Shaping a nanobody against a YecA family protein

A glutamate on a helix of the target, a YecA family protein, gathers hydrogen bonds from the nanobody's CDR2 loop. Beside it lies a patch of phenylalanines bordered by more acidic residues.

Target sequence: MSFAEKLSRLQAFLDADDLHEEALDYVATHGYLTALSICPEQVPEREWIDALFAEPPHYRSDEERQEIETSLEQLKAHITRVLASDEDLELPCDLDLGDEPDDSDLRGWCIGFMEGVFLREEVWFEQAEEEVSELLLPIMVGSGLFDEQPEFDEIARDRHLVDDMVAQIPDLLTNLFLLCQAPEEKPALLKPRTH

Starting nanobody: DVQLVESGGGLVQPGGSLRLSCAASGFSISGYAMGWFRQAPGKEREFIGAISRSGGLTFYAVSEWGRFTISRDNSKNTLYLQMNSLRPEDTAVYYCAAQRRFFGELEEKYVYWGQGTLVTVSS

The predicted pose of the binder on its target:
Amino acid sequence: MSFAEKLSRLQAFLDADDLHEEALDYVATHGYLTALSICPEQVPEREWIDALFAEPPHYRSDEERQEIETSLEQLKAHITRVLASDEDLELPCDLDLGDEPDDSDLRGWCIGFMEGVFLREEVWFEQAEEEVSELLLPIMVGSGLFDEQPEFDEIARDRHLVDDMVAQIPDLLTNLFLLCQAPEEKPALLKPRTH
Amino acid sequence: DVQLVESGGGLVQPGGSLRLSCAASGFSISGYAMGWFRQAPGKEREFIGAISRSGGLTFYAVSEWGRFTISRDNSKNTLYLQMNSLRPEDTAVYYCAAQRRFFGELEEKYVYWGQGTLVTVSS
């Protein structure tokens, strides 16, 4: 079975109506796995799979469970390989919030990413360099989760600024990966030194 | 039996302080983001703020910026709201609530709710 066929079957499973209402759909799962790939601390597979579904799915068989969990790990590994390369990561959604931001796939992707961040909040918000917080800002804006905060409220009122910020997400992901996964040095072309 | 129980409400004078507690039973709050809401007489329930699962990230409604502090102690299964510089317009029933995913202010995403504790700010 090709990787594309595995992803198609994974998407059909994640987007089905019979999962727990808090389970992540495919687009949100892609954002979630991207955050896990960037995170300096490796989250154990059992932990992040369980959090993805909120409650265990009702699999038809153990073979189905193994197929889905293997496809999730393979998607995560694929995202890691792209982030470690010179290629930009392609998101499974348009890079705009559209006329109905709350219904956009990009918002779902950003919410999924932030769920991955929330698994290791101390790593992202307390231990990471200040530059990591700056690079997170477009994803936090895209998620809409923070729009009632004073600083985010000001940004959200300027749709042109929001559109410019979310359009930068693929480049920001590469920079986040380099900052979080490069233990001592970064490519000179990408970022200034972190402390 | 899942339950959230608020306590610490009461009568306080303007400019005073009050600390609310929200004790959970029947589930662990460590798996949940938590929020505080309030409802004044004759008004819709409004968001005060929220706190992430570990407590590393806190959010506050713009109107409450700087006066209120949300904290949690997952080992005691308890959420807190410290309210300072209280005003008569803070008079309301205060509710704690839990959500599995962090949706911030989105009231409809909160799955468990307390019954509320009354705070009266009056001389």
């Amino acid at each position: 079975m090709s990787f594309a066929e595995k992803l198609s079957r994974l998407q059909a499973f994640l987007d089905a109506d019979d999962l727990h209402e808090e389970a992540l759909d495919y687009v949100a799962t892609h954002g979630y796995l991207t955050a896990l790939s960037i995170c300096p601390e490796q989250v154990p597979e059992r932990e992040w799979i369980d959090a993805l579904f909120a409650e265990p799915p009702h699999y038809r068989s153990d073979e189905e469970r193994q197929e889905i969990e293997t496809s999730l790990e393979q998607l995560k590994a694929h995202i890691t390989r792209v982030l470690a390369s010179d290629e930009d990561l392609e998101l499974p959604c348009d890079l705009d919030l559209g006329d109905e931001p709350d219904d956009s796939d990009l918002r779902g992707w950003c919410i999924g990413f932030m769920e991955g961040v929330f698994l290791r909040e101390e790593v992202w918000f307390e231990q990471a360099e200040e530059e990591v917080s700056e690079l997170l800002l477009p994803i936090m804006v895209g998620s809409g989760l923070f729009d009632e905060q004073p600083e985010f409220d000001e940004i959200a009122r300027d749709r042109h600024l929001v559109d410019d910020m979310v359009a930068q997400i693929p480049d920001l992901l590469t920079n986040l990966f380099l900052l979080c996964q490069a233990p001592e040095e970064k490519p000179a072309l990408l970022k200034p030194r972190t402390h | 039996d899942v339950q959230l129980v608020e306590s610490g409400g009461g009568l306080v004078q303007p400019g005073g302080s009050l600390r609310l507690s929200c004790a959970a039973s029947g589930f662990s709050i460590s798996g949940y983001a938590m929020g505080w809401f309030r409802q004044a007489p004759g008004k819709e329930r409004e968001f005060i703020g929220a706190i992430s699962r570990s407590g590393g990230l806190t959010f506050y409604a713009v109107s409450e910026w700087g006066r209120f502090t949300i904290s949690r102690d997952n080992s005691k299964n308890t959420l807190y709201l410290q309210m300072n510089s209280l005003r008569p317009e803070d008079t309301a029933v205060y509710y704690c609530a839990a959500q599995r995913r962090f949706f911030g202010e989105l009231e409809e995403k909160y799955v468990y709710w307390g019954q509320g504790t009354l705070v009266t700010v009056s001389s």

That glutamate is target E121. Numbering runs sequentially along each chain rather than by an antibody scheme. All structures and binding effects here are computed, and none has been tested experimentally. Each candidate mutates the reference, the best nanobody so far, and residues belong to the nanobody unless marked as the target's.

1. Problem: What does S54A in CDR2 do to the starting design? Solution: Predicted affinity rises, and this candidate becomes the reference. Alanine gives up serine's side-chain hydrogen bond to target E121 but keeps the backbone one and rests against the glutamate. Framework W65 loses contact with target P150. A small nonpolar group appears to suit position 54 better than a hydroxyl.

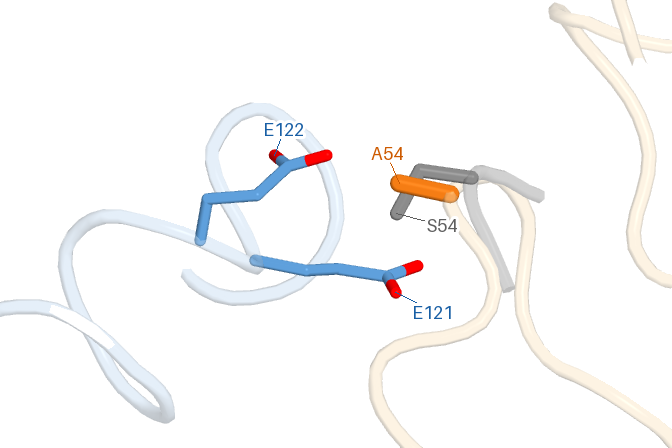
S54A beside target E121 and E122, with the old side chain gray, the new one orange and target residues blue. Each close-up shows one of several predicted models, with close polar atoms joined by dashes; only those that persist from model to model count as bonds in the text.

2. Problem: How does A54I/R100K/E105D, spanning CDR2 and CDR3, compare? Solution: The modelled interface deteriorates sharply. In the reference, A54 meets target E121, R100 forms a salt bridge with target E55, and E105 lies against target E148. The candidate cannot be placed reliably, so crowding by isoleucine is only a guess.

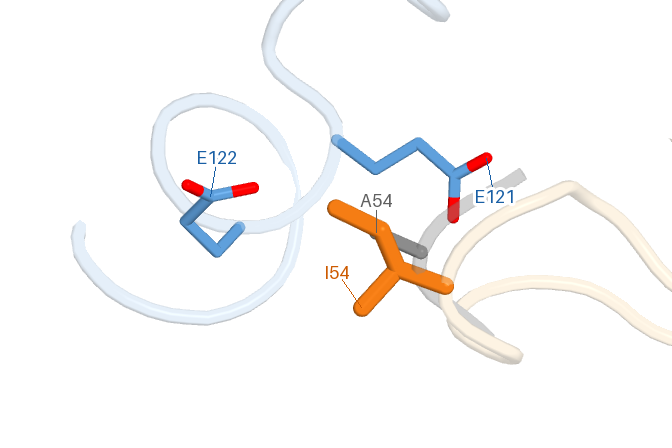
A54I with target E121 and E122.

3. Problem: What follows from R53L/F59L in CDR2? Solution: Predicted affinity falls steeply. The mutations remove an arginine paired with target E115 and a ring lying against target F146 and Q149. No dependable binding geometry emerges, and neither mutation can be blamed alone.

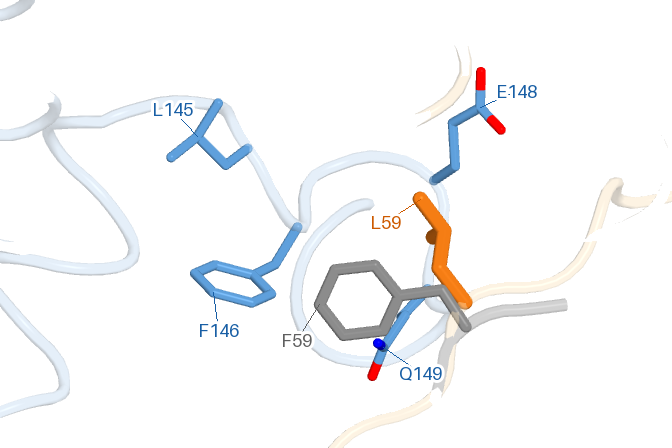
F59L with target L145, F146, E148 and Q149.

4. Problem: How does R53Q/G56V/L106G, in CDR2 and CDR3, fare? Solution: The modelled interface improves, and all three mutations carry forward. Q53 loses the salt bridge to target E115 but retains its backbone hydrogen bond to target E121. V56 keeps glycine's backbone bond and adds packing against target E121, E122, F125 and E126. Position 106 has no steady contact before or after. Valine's added surface is a plausible cause, though it is not tested alone.

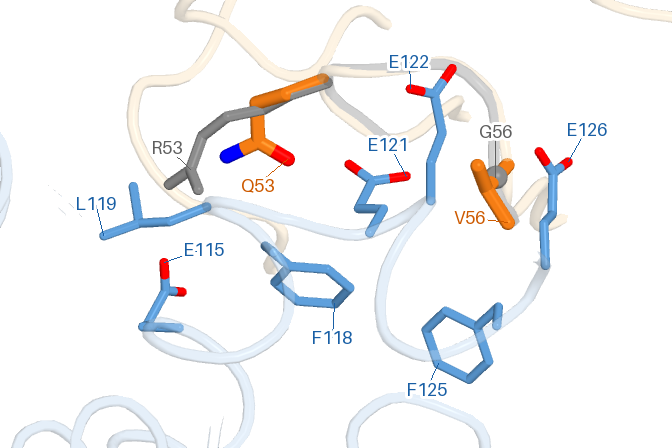
R53Q/G56V with target E115, F118, E121, E122, F125 and E126.

5. Problem: What is the effect of G55A/F103S, in CDR2 and CDR3? Solution: Predicted affinity is essentially unchanged, so the reference stays. Position 55 only grazes target E121 in either form. F103 brushes target I111 and L145, and serine just the latter. Such marginal contacts probably contribute little.

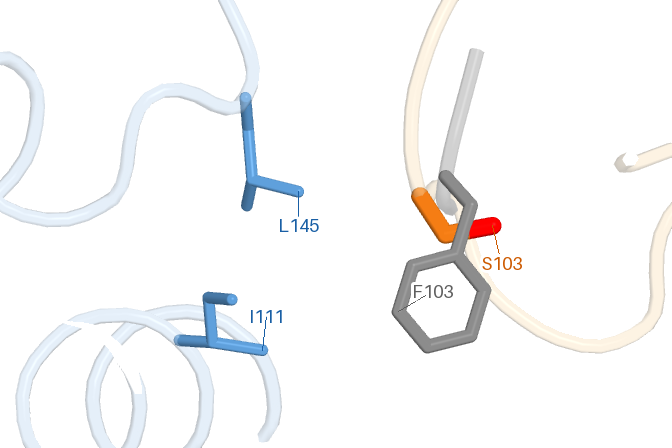
F103S with target I111 and L145.

6. Problem: Where does S52V/V56L/F59I, all in CDR2, rank? Solution: The modelled interface holds about level, and the mutations are not kept. V52 trades a hydrogen bond to target E121 for packing, L56 lacks valine's contact with target F125, and I59 still meets target F146 and Q149. G55 gains a backbone bond to target E121, so gains and losses may cancel.

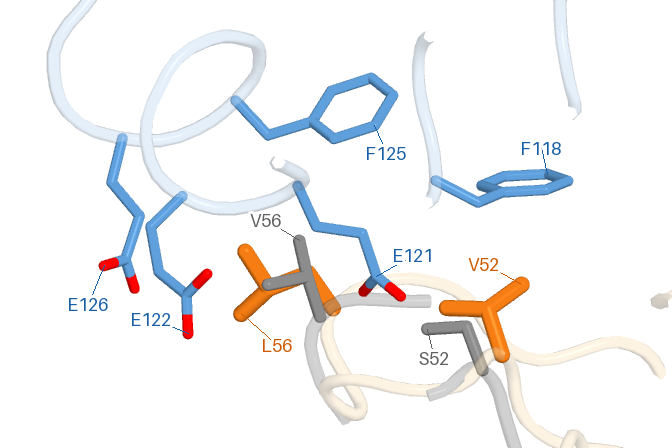
S52V/V56L with target F118, E121, E122, F125 and E126.

7. Problem: What does F102R in CDR3 do? Solution: Predicted affinity falls. Phenylalanine sits against target F118, whereas arginine meets target L145 instead. Although the target is acidic, this spot is hydrophobic and seems to prefer a ring to a charge.

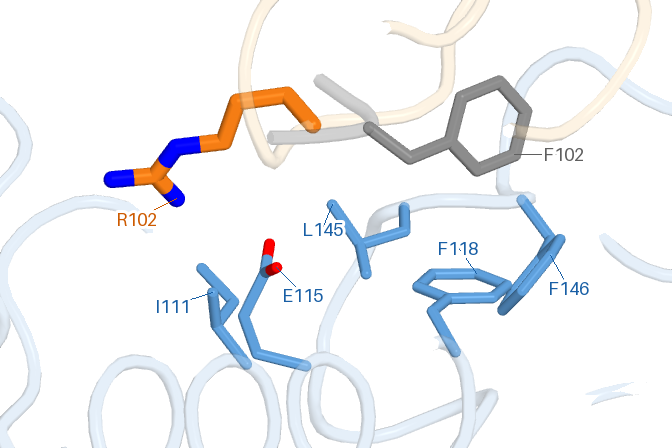
F102R with target I111, E115, F118, L145 and F146.

8. Problem: How does F103K/E105N in CDR3 compare? Solution: The modelled interface improves, giving a new reference. K103 replaces glancing contacts with a salt bridge to target E22, while R100 loses its own bridge to that residue. N105 removes a negative charge near target E148 and hydrogen-bonds to it through backbone and side chain. Either mutation could explain the gain.

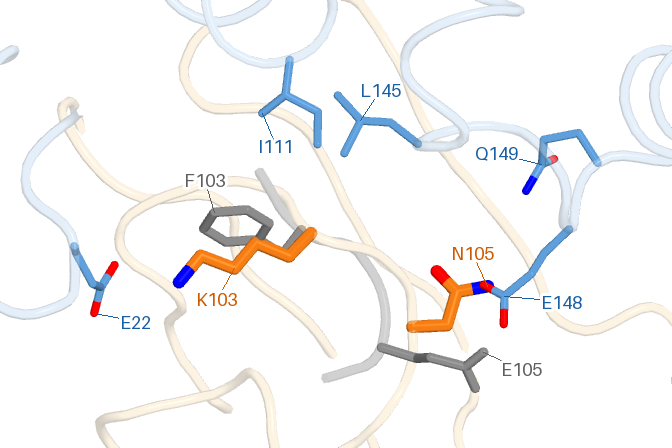
F103K/E105N with target E22, I111, L145, E148 and Q149.

9. Problem: What happens with F102W/N105E, also in CDR3? Solution: Predicted affinity rises, and both mutations are kept. Tryptophan loses phenylalanine's contact with target F146, stays against target F118 and L145, and adds a hydrogen bond to the latter's backbone. E105 again brings like charge near target E148, but keeps the backbone bond and gains a hydrogen bond to target Q149. Framework V62 now touches target P150. Together these additions may outweigh the repulsion.

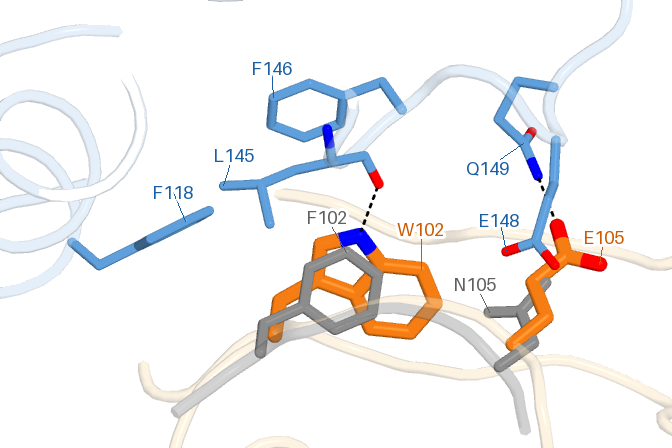
F102W/N105E with target F118, L145, F146, E148 and Q149.

10. Problem: How does V56M/R101K, in CDR2 and CDR3, fare? Solution: The modelled interface deteriorates. Methionine lacks valine's contact with target E126. K101 preserves arginine's salt bridge to target E115 and hydrogen bond to the backbone of target A51, but K103 loses its bridge to target E22. These losses may matter, although the mutations cannot be separated.

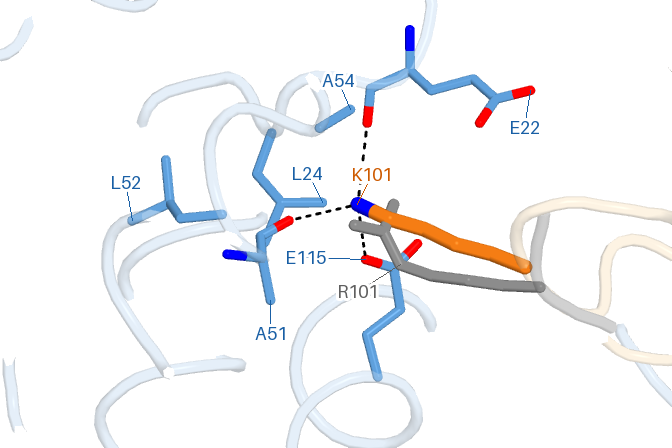
R101K with target E22, L24, A51, L52, A54 and E115.

11. Problem: What follows from L57N/W102Y, in CDR2 and CDR3? Solution: There is a large fall in predicted affinity. N57 still touches target F125 and hydrogen-bonds to target E121, but V56 loses its backbone bond there. Y102 meets target F146 in place of tryptophan's contacts with target F118 and L145, and E105 loses its backbone bond to target E148. Both loops appear less well seated.

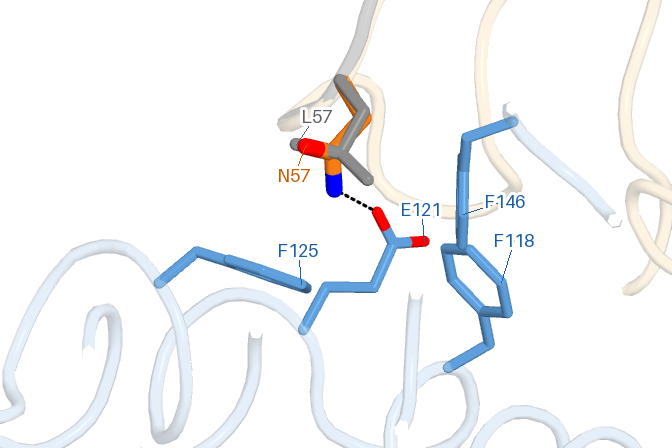
L57N with target F118, E121, F125 and F146.

12. Problem: Where does A54S/E105I, in CDR2 and CDR3, rank? Solution: The modelled interface deteriorates greatly. S54 forms a side-chain hydrogen bond to target E121, but positions 54 and 56 lose their backbone bonds to it. Isoleucine removes the like charge near target E148, along with the hydrogen bonds to target E148 and Q149. The lost bonds seem to matter more than the relieved repulsion.

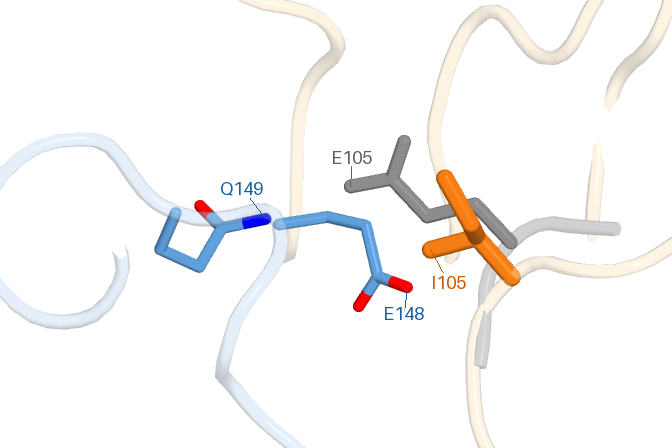
E105I with target E148 and Q149.

13. Problem: What does A54G/F59Y in CDR2 do? Solution: Predicted affinity falls. Glycine keeps the backbone bond to target E121 but loses alanine's packing. Tyrosine meets target F146 and Q149 as phenylalanine does, while W102 loses contact with target F118. Reduced packing is a possible cause.

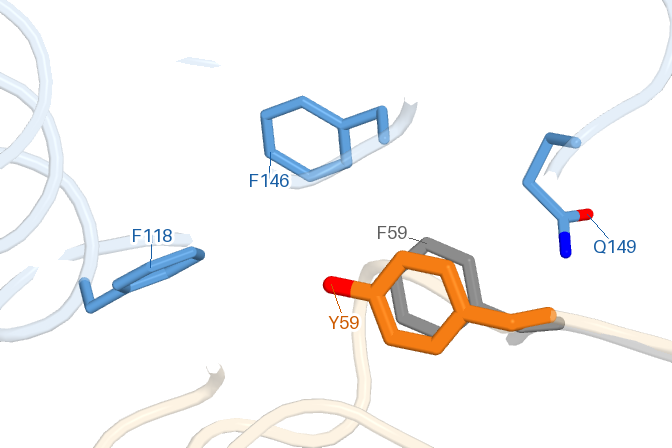
F59Y with target F118, F146 and Q149.

14. Problem: How does L57F/G106Y, in CDR2 and CDR3, compare? Solution: The modelled interface deteriorates severely. Leucine touches target F125, and phenylalanine also reaches target V117, F118, E121, M140 and F146. Y106 finds no steady partner where glycine skims target E148. Meanwhile V56, V62 and K103 lose their respective links to target E126, P150 and E22, suggesting that added bulk shifts the binder.

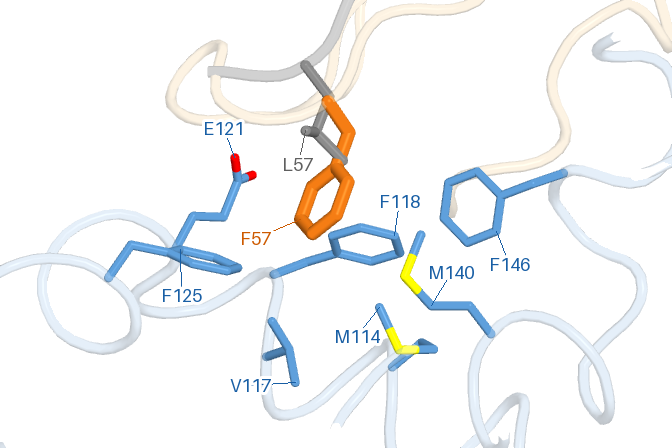
L57F with target V117, F118, E121, F125, M140 and F146.

15. Problem: What is the effect of L57D alone, in CDR2? Solution: Predicted affinity falls sharply. Aspartate gives up leucine's contact with target F125 and places a negative charge near target E121. V56 loses its backbone bond to that glutamate, and K103 its bridge to target E22. Repulsion and lost hydrophobic contact probably both contribute.

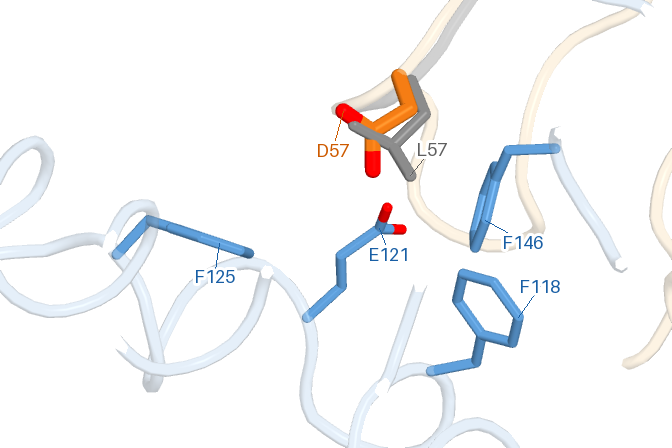
L57D with target F118, E121, F125 and F146.

16. Problem: What happens with S52Y/R101W, in CDR2 and CDR3? Solution: The modelled interface deteriorates drastically. Large rings replace the serine bonded to target E121 and the arginine paired with target E115. They may not fit, but the candidate's placement is too uncertain to show this.

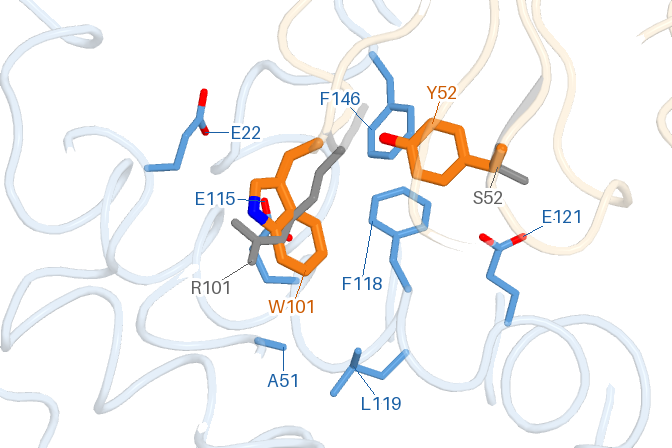
S52Y/R101W laid onto the reference's pose, with target E22, A51, E115, F118, E121 and F146.

17. Problem: How does V56R/E105H/G106K, in CDR2 and CDR3, fare? Solution: Predicted affinity falls far below that of the reference. R56 gains a salt bridge to target E126 but loses valine's contact with target F125. H105 hydrogen-bonds to target E148 but no longer to target Q149, and K106 has no stable partner. Added positive charge does not appear sufficient, though the contacts hardly explain so large a drop.

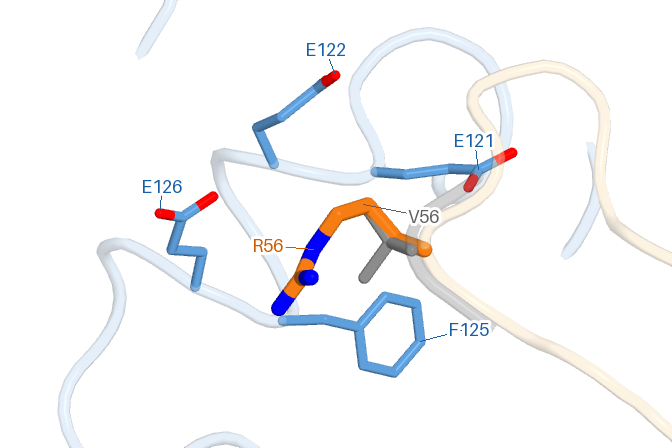
V56R with target E121, E122, F125 and E126.

18. Problem: What follows from L57Y/K103Y, in CDR2 and CDR3? Solution: The modelled interface deteriorates by a wide margin. Y57 reaches beyond target F125 to target F118, M140 and F146, while Y103 exchanges the salt bridge to target E22 for a hydrogen bond and packing. Contacts with target E126 and P150 disappear, as in candidate 14, again suggesting that a ring at 57 displaces the binder.

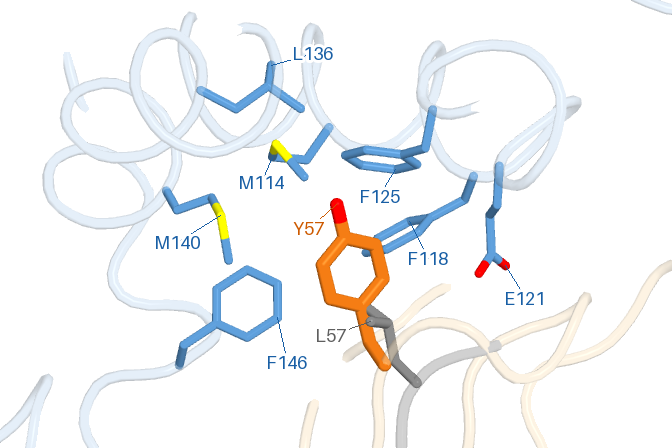
L57Y with target F118, E121, F125, M140 and F146.

Candidate 9 is the best overall, with a confidently modelled interface and predicted affinity far above that of the starting design. It carries R53Q/A54 in place of the original arginine and serine, together with G56V/F102W/F103K/L106G, and position 105 is again glutamate.

Final nanobody: DVQLVESGGGLVQPGGSLRLSCAASGFSISGYAMGWFRQAPGKEREFIGAISQAGVLTFYAVSEWGRFTISRDNSKNTLYLQMNSLRPEDTAVYYCAAQRRWKGEGEEKYVYWGQGTLVTVSS

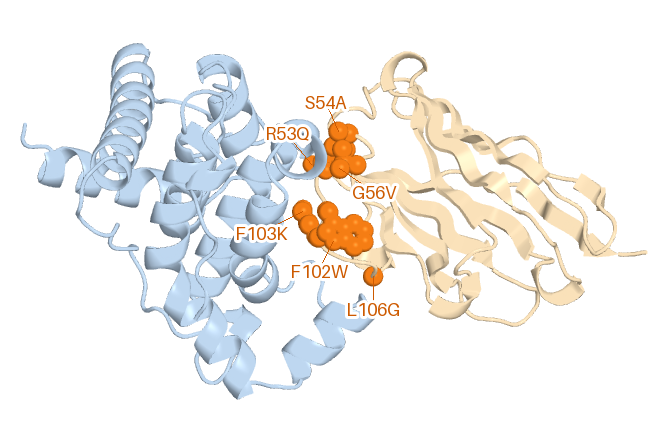
The final complex, with the target pale blue, the nanobody pale orange and side chains that differ from the start as orange spheres.

The predictions favor a compact CDR2 that holds target E121 through S52 and the backbones of Q53, A54 and V56. Alanine suits position 54, medium aliphatic side chains at 56 and 57 cover target F125, and F59 lies against target F146 and Q149.

In CDR3, they favor arginine at 101 for target E115, tryptophan at 102 for target F118 and L145, lysine at 103 for target E22, and a side chain at 105 that hydrogen-bonds to target Q149. Most of these preferences rest on combined mutations.

Single mutations argue against aspartate at 57 and arginine at 102. Combined ones also caution against rings at 57 and changes that disrupt the backbone bonds to target E121. Neither extra contacts nor extra positive charge reliably raises predicted affinity against this acidic target.